The target is a BIG2 domain-containing protein from the Bacteroidota/Chlorobiota group.

Target sequence: MKIEMLLLTVISLFALSCSTEPEPRAHIAVFPTTMTLKVGTSRPASAIVRDYKGIAPTIVWFSRGGAVALFPVSGTLVTVTGRQVGVDAARATVSSYTVDDGFLTVTVTR

Starting nanobody binder, numbered sequentially along the chain: QVQLVESGGGLVQAGGSLRLSCAASGSISRFIIIGWYRQAPGKQRELVAAITNEGNTAYADSVKGRFTLSRDNAKNTVYLQMNSLKPEDTAVYYCNVTGDEDYWGQGTQVTVSS

Here is the predicted structure of the unmutated complex.
Amino acid sequence: MKIEMLLLTVISLFALSCSTEPEPRAHIAVFPTTMTLKVGTSRPASAIVRDYKGIAPTIVWFSRGGAVALFPVSGTLVTVTGRQVGVDAARATVSSYTVDDGFLTVTVTR
Amino acid sequence: QVQLVESGGGLVQAGGSLRLSCAASGSISRFIIIGWYRQAPGKQRELVAAITNEGNTAYADSVKGRFTLSRDNAKNTVYLQMNSLKPEDTAVYYCNVTGDEDYWGQGTQVTVSS
Repeated sequence: MKIEMLLLTVISLFALSCSTEPEPRAHIAVFPTTMTLKVGTSRPASAIVRDYKGIAPTIVWFSRGGAVALFPVSGTLVTVTGRQVGVDAARATVSSYTVDDGFLTVTVTR
Repeated sequence: QVQLVESGGGLVQAGGSLRLSCAASGSISRFIIIGWYRQAPGKQRELVAAITNEGNTAYADSVKGRFTLSRDNAKNTVYLQMNSLKPEDTAVYYCNVTGDEDYWGQGTQVTVSS
């Protein structure tokens, strides 16, 4: 009776666990995720949409501060140019709310 | 360890062409971004061109229409075709790969005479 109840409990826990695993969320992976630039210099960064079913939407880039310039503002490859000393972020996003944004932290030095 | 070896530099007259090669010791398909940079004496190293695994490219404005970046994954090699060369293109050219880590080559000299 004790062994029989333990086996039933274990089977039920495994069945529930297997039925509730979430699907991975679509997200934007950014490479690199951090960089350091001197003012007036540039480095490339890349982003790709992962775990998206179908044709991935076009990535658009935004900077939040004034320390970097980004060009072009759409596509998977961006050139990051240091404008002012400081710390800034480049955000990669798409028009779909089901895709998590990607971020690149940029430190601009003299 | 990844090793990058640049070749194809040299002396050329203005209007001439050179093709730079960057050979990697490992598969270049595992790198996210492969790029060429250049540094003239007394200047900072500047980005010239970059290519992603997906084949997307970016070029510095000063080289657009004159330089073409390409890759050959079977040979683990990236090429920079430089046409219509100008004295302002004179620099040491460096290959770089970016993924989990950055790797740099030792550089190859390009000299364009007027």

All structures and binding changes described here are computed predictions, not experimental observations.

## Round 1: I32P

The first change, I32P, replaces a CDR1 isoleucine that packs against target F31. Predicted affinity rises, and the proline is kept.

The proline still rests on target F31, and the binder's framework Y37 gains a hydrogen bond to target R43. Proline restricts the backbone, so it may hold the loop in a shape that suits this surface.

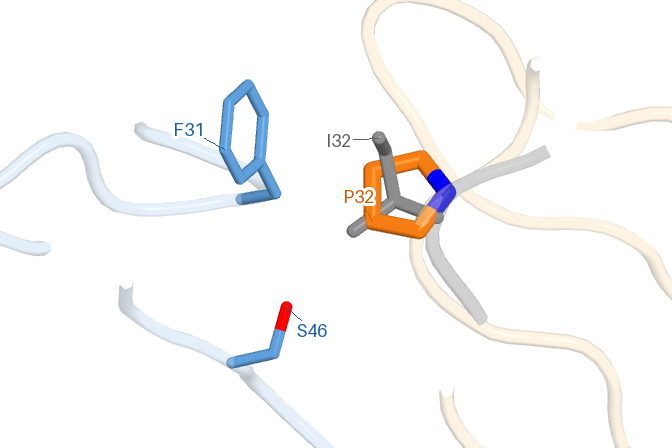
I32P beside target F31 and S46, with the old side chain in gray, the new one in orange and target residues in blue. These views use one predicted model apiece and draw its polar contacts as dashes; a bond that most other predictions lack is treated as absent in the text.

## Round 2: I33M and T57E

Binder I33, in CDR1, lies against target strand residues P44, A45 and S46, while T57, in CDR2, only grazes target L77. Changing them together to methionine and glutamate is strongly disfavored by the calculation, and neither is kept.

No reliable binding geometry emerges. Methionine may fit the strand less well than the branched isoleucine, or the new charge may be unwelcome near a leucine, but the two effects cannot be separated.

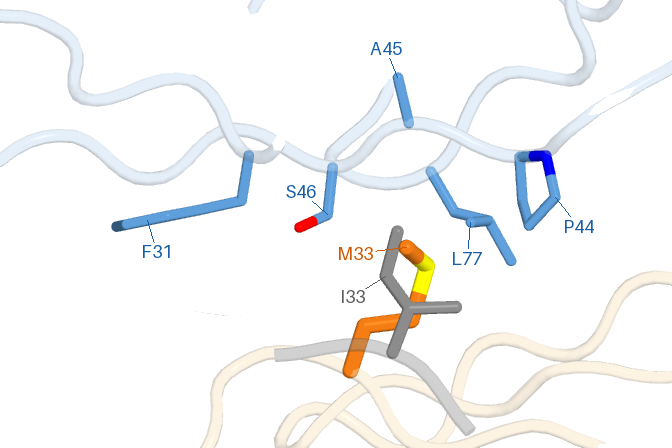
I33M with target F31, P44, A45, S46 and L77.

## Round 3: T57I

T57I alone puts a hydrophobic side chain where the binder's threonine brushes target L77. Predicted affinity is essentially unchanged, so threonine stays.

The isoleucine makes only glancing contact with target V73 and L77, and binder A58 now packs against target V73. Position 57 seems too peripheral for the added hydrophobicity to pay off.

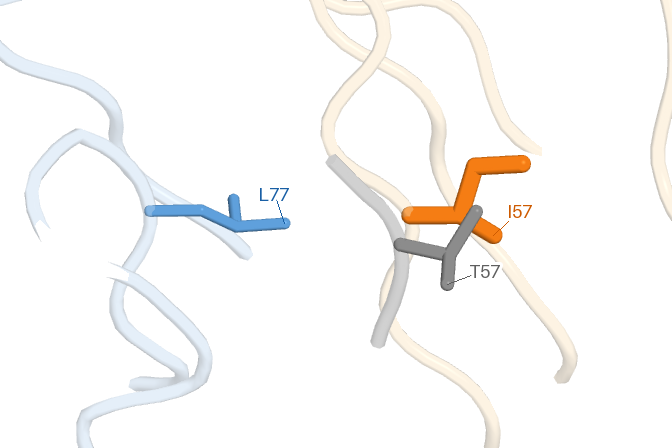
T57I next to target L77.

## Round 4: T98V

In CDR3, T98 packs against target P32 and hydrogen-bonds to target R43. T98V keeps its shape but swaps the hydroxyl for a methyl group. The variant comes out far behind in the prediction and is dropped.

The complex cannot be modelled with confidence. A plausible reason is that valine gives up the hydrogen bond without reaching any farther to make new contacts in return.

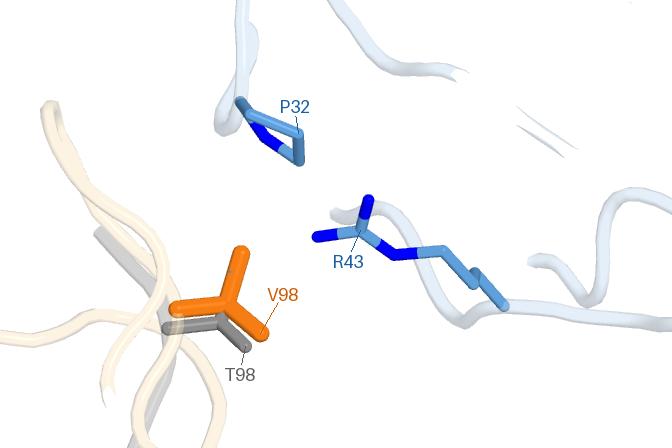
T98V with target P32 and R43.

## Round 5: A58V and D102Q

A58V enlarges a CDR2 alanine that sits against target L77, and D102Q neutralizes a CDR3 aspartate that forms a salt bridge with target R43. Predicted affinity falls sharply, and both changes are discarded.

The binder has no dependable placement on the target. Glutamine cannot form the salt bridge, which makes it a likely cause, although the branched valine may also fit poorly.

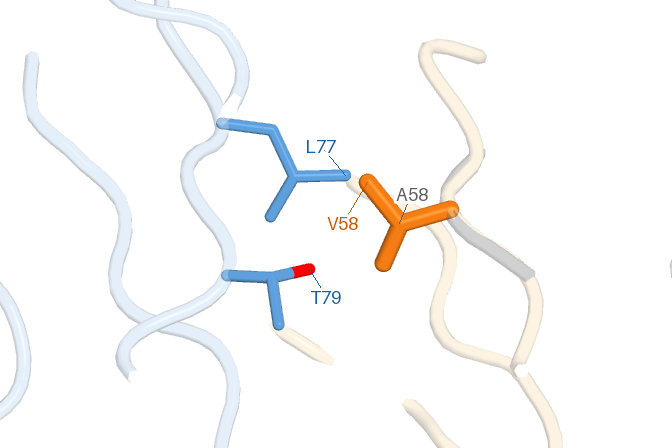
A58V near target L77 and T79.

## Round 6: A58N and D102E

The same binder positions now receive A58N, at the contact with target L77, and D102E, at the salt bridge with target R43. The pair is favored by the calculation and joins I32P in the best design so far.

N58 still packs against target L77 and adds hydrogen bonds to that residue's backbone and to target T79. E102 preserves the salt bridge. Elsewhere, binder Q44 loses contact with target K38, and binder T98 loses its hydrogen bond to target R43. The asparagine's new bonds could explain the gain, but the longer acid may contribute too.

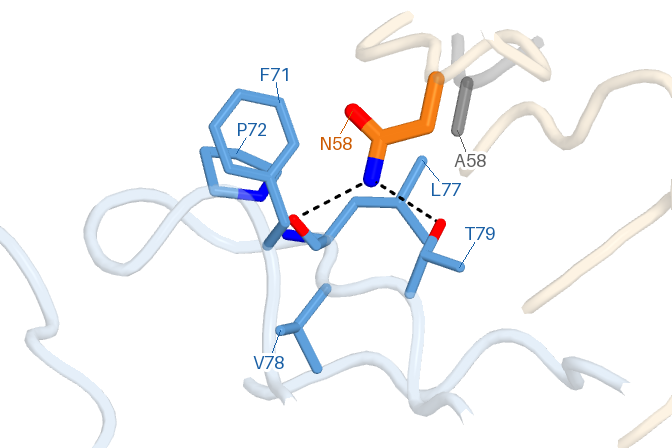
A58N among target F71, P72, L77, V78 and T79.

## Round 7: I33T and N58I

I33T puts a smaller, polar residue against target P44, A45 and S46. N58I replaces the asparagine that hydrogen-bonds to target T79 and the backbone of L77. Together they come out far behind in the prediction, and neither is retained.

The calculation finds no convincing complex. One change reduces hydrophobic surface and the other removes side-chain hydrogen bonding, so either could be responsible.

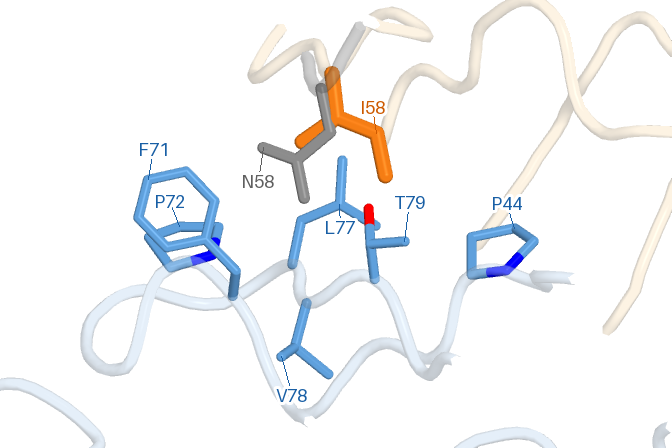
N58I with target P44, F71, P72, L77, V78 and T79.

## Round 8: A50S and T98M

A50S adds a hydroxyl to a CDR2 residue that packs against target P44. T98M lengthens a CDR3 residue that by now only skims target P32 and R43. Predicted affinity rises, and both changes are carried forward.

S50 keeps the same contact, while M98 packs against target F31, P32 and P44. The long, flexible methionine appears to reach ring surfaces that a short threonine or valine cannot cover. That makes it the likelier source of the gain, though it is not tested without the serine.

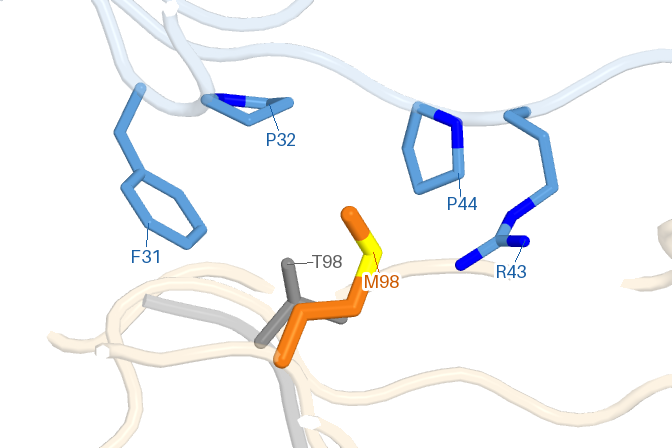
T98M with target F31, P32, R43 and P44.

## Round 9: N58R and N96L

Binder N58 packs against target L77 and bonds to its backbone, while N96, in CDR3, lightly touches target R43. The calculation strongly disfavors combining N58R with N96L, so both asparagines stay.

No trustworthy arrangement is found. Arginine may be too long to reproduce the backbone bond, and leucine removes a polar group near the target's arginine. Their separate costs are unknown.

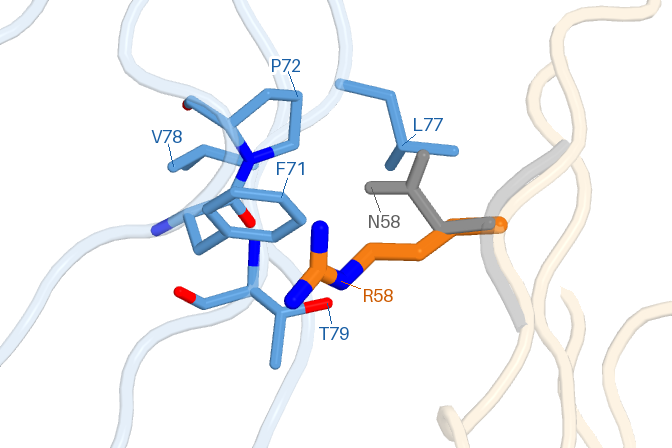
N58R, laid onto the earlier design's pose, with target F71, P72, L77, V78 and T79.

## Round 10: I33Y

I33Y introduces an aromatic ring where the binder's isoleucine now contacts target F31 as well as P44, A45 and S46. Predicted affinity falls steeply, and the change is rejected.

The variant lacks a credible binding mode. As this is a single change, it shows that position 33 is sensitive on its own. The site probably suits the compact shape of isoleucine and has little room for tyrosine.

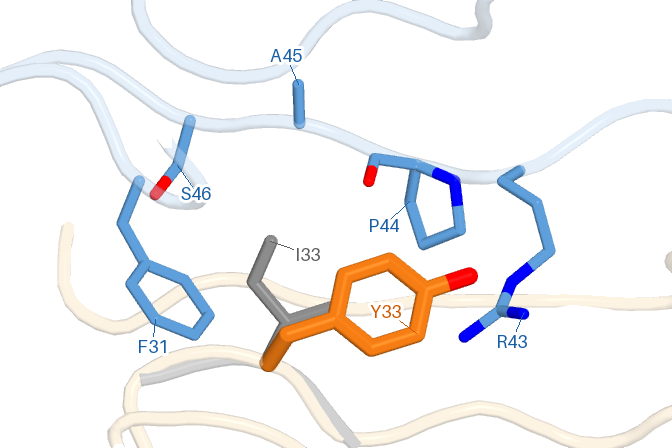
I33Y, laid onto the earlier design's pose, with target F31, R43, P44, A45 and S46.

## Round 11: I33F and N96P

I33F places phenylalanine at the contact with target F31, P44, A45 and S46, and N96P replaces the asparagine at the fringe of target R43. This pair comes out far behind in the prediction and is set aside.

The model cannot place the binder reliably. Phenylalanine may crowd the site as tyrosine seems to, but proline could also distort the backbone leading into CDR3.

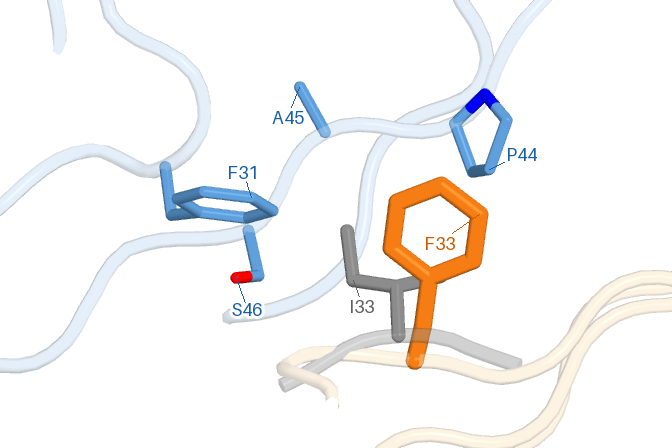
I33F, laid onto the earlier design's pose, with target F31, P44, A45 and S46.

## Round 12: T57Y

T57Y puts a large aromatic residue at the binder's marginal contact with target L77. The change is heavily disfavored by the calculation and is not adopted.

Tyrosine itself still only grazes target L77. Binder Q44 regains contact with target K38, but binder N58 loses its hydrogen bond to the target L77 backbone. A position that tolerates isoleucine thus seems able to disturb its neighbor when given a bulkier ring.

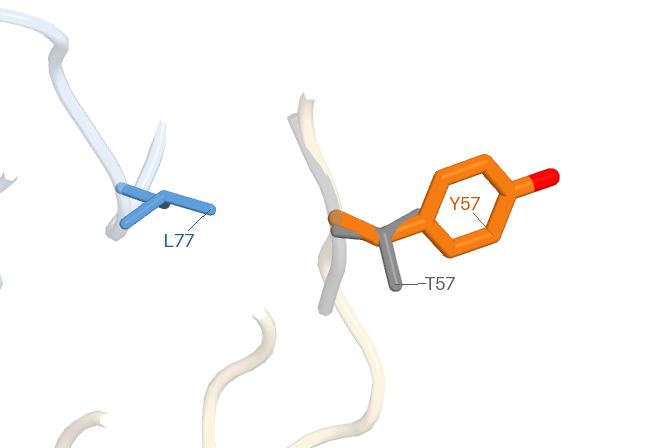
T57Y next to target L77.

## Round 13: P32A and N58Q

P32A removes the binder proline that rests on target F31, and N58Q lengthens the side chain bonded to the target L77 backbone. Predicted affinity falls, and the best design so far is unchanged.

A32 still contacts target F31. Q58 packs against target P72 and L77 but makes no backbone hydrogen bond. The extra methylene may misplace the amide, and alanine may leave CDR1 more flexible; either could account for the decline.

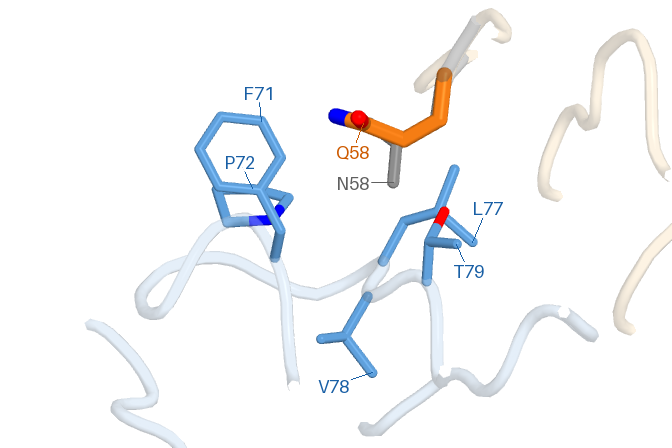
N58Q among target F71, P72, L77, V78 and T79.

## Round 14: E102W

E102W substitutes tryptophan for the binder glutamate that forms the salt bridge with target R43. The variant comes out far behind in the prediction, so glutamate remains.

No well-defined complex results. Tryptophan can stack against arginine in principle, but here it apparently cannot replace the charge pairing, and its bulk may add to the cost.

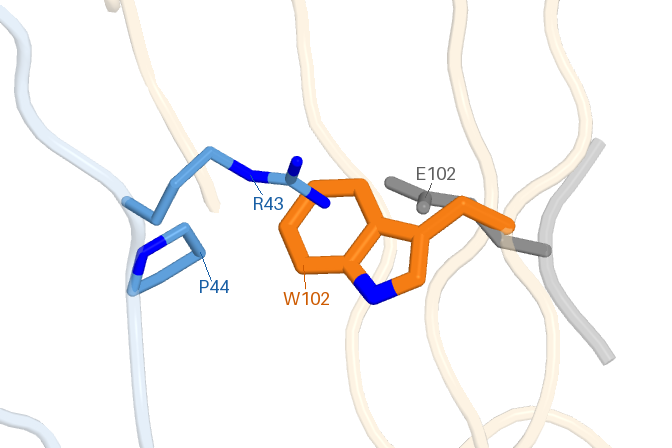
E102W, laid onto the earlier design's pose, with target R43 and P44.

## Round 15: E102L

E102L replaces the same partner of target R43 with a nonpolar side chain closer to glutamate in size. Predicted affinity falls by a wide margin, and leucine is not kept.

The binder's placement is again uncertain, so bulk alone is unlikely to explain the tryptophan result. Every uncharged residue tried at position 102 accompanies a large predicted loss, which points to the negative charge as the key feature.

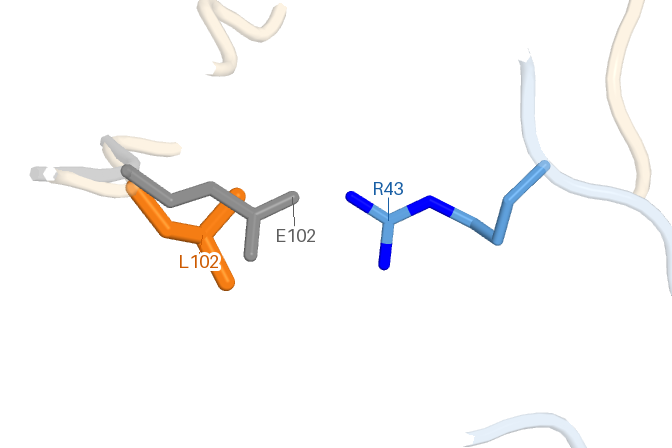
E102L, laid onto the earlier design's pose, with target R43.

## Round 16: P32L

P32L exchanges the binder proline on target F31 for a larger hydrophobic residue. The calculation strongly disfavors it, and proline is retained.

There is no reliable model of the complex. Isoleucine, alanine and proline can all contact target F31, so proline's advantage may lie in loop shape. The contacts do not explain why leucine fares so poorly when the similar isoleucine is tolerated in the starting design.

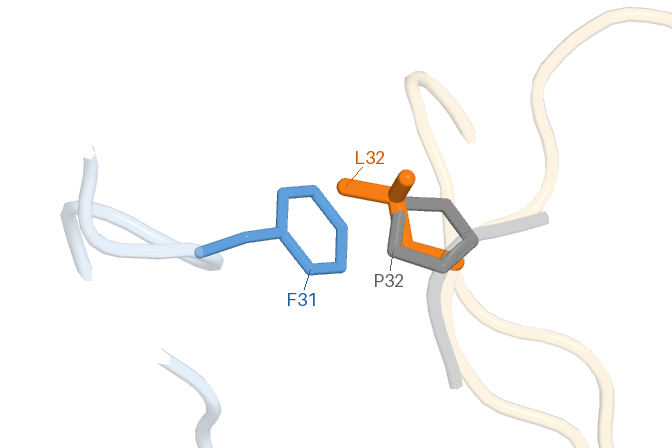
P32L, laid onto the earlier design's pose, with target F31.

## Round 17: G99T

G99T adds a side chain to a CDR3 glycine that makes slight contact with target F31. It comes out behind in the prediction and is left out.

Threonine gains no real packing on target F31, and the neighboring binder M98 loses contact with target P44. Glycine may permit a backbone shape that lets the methionine settle fully.

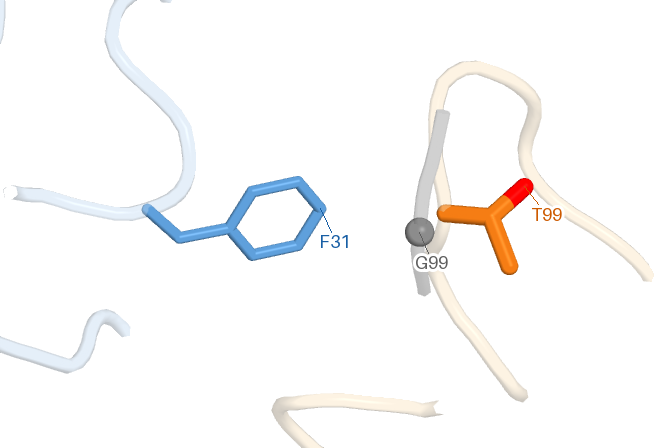
G99T next to target F31.

## What the predictions favor

The best design overall comes from round 8 and carries I32P, A50S, A58N, T98M and D102E. It is far ahead of the starting design in the prediction, and its interface is modelled with confidence.

Final sequence: QVQLVESGGGLVQAGGSLRLSCAASGSISRFPIIGWYRQAPGKQRELVASITNEGNTNYADSVKGRFTLSRDNAKNTVYLQMNSLKPEDTAVYYCNVMGDEEYWGQGTQVTVSS

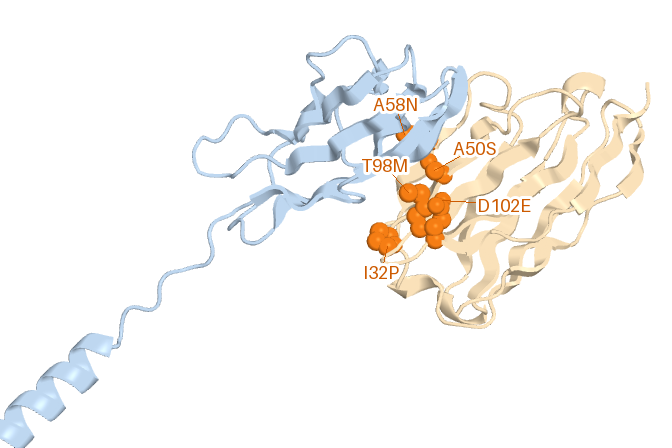
The whole final complex, with the target in pale blue, the binder in pale orange and side chains that differ from the start as orange spheres.

Around target F31, P32 and P44 to S46, the predictions favor closely fitted nonpolar side chains: proline at binder position 32, isoleucine at 33 and methionine at 98. A small residue at 50 and framework L47 also pack against target P44.

Target R43 calls for an acid at binder position 102, supported by a hydrogen bond from framework Y37. At target L77, the favored partner is asparagine at binder position 58, which both packs and bonds to the backbone. Binder T52 adds packing there, and binder N56 hydrogen-bonds to target T76. The preferences for S50, N58, M98 and glutamate over aspartate rest on paired changes.

The predictions argue against removing the charge at 102, replacing I33, or using leucine at 32 or valine at 98. They also disfavor tyrosine at 57 and threonine at 99, where added bulk appears to cost a neighboring residue its contact with the target.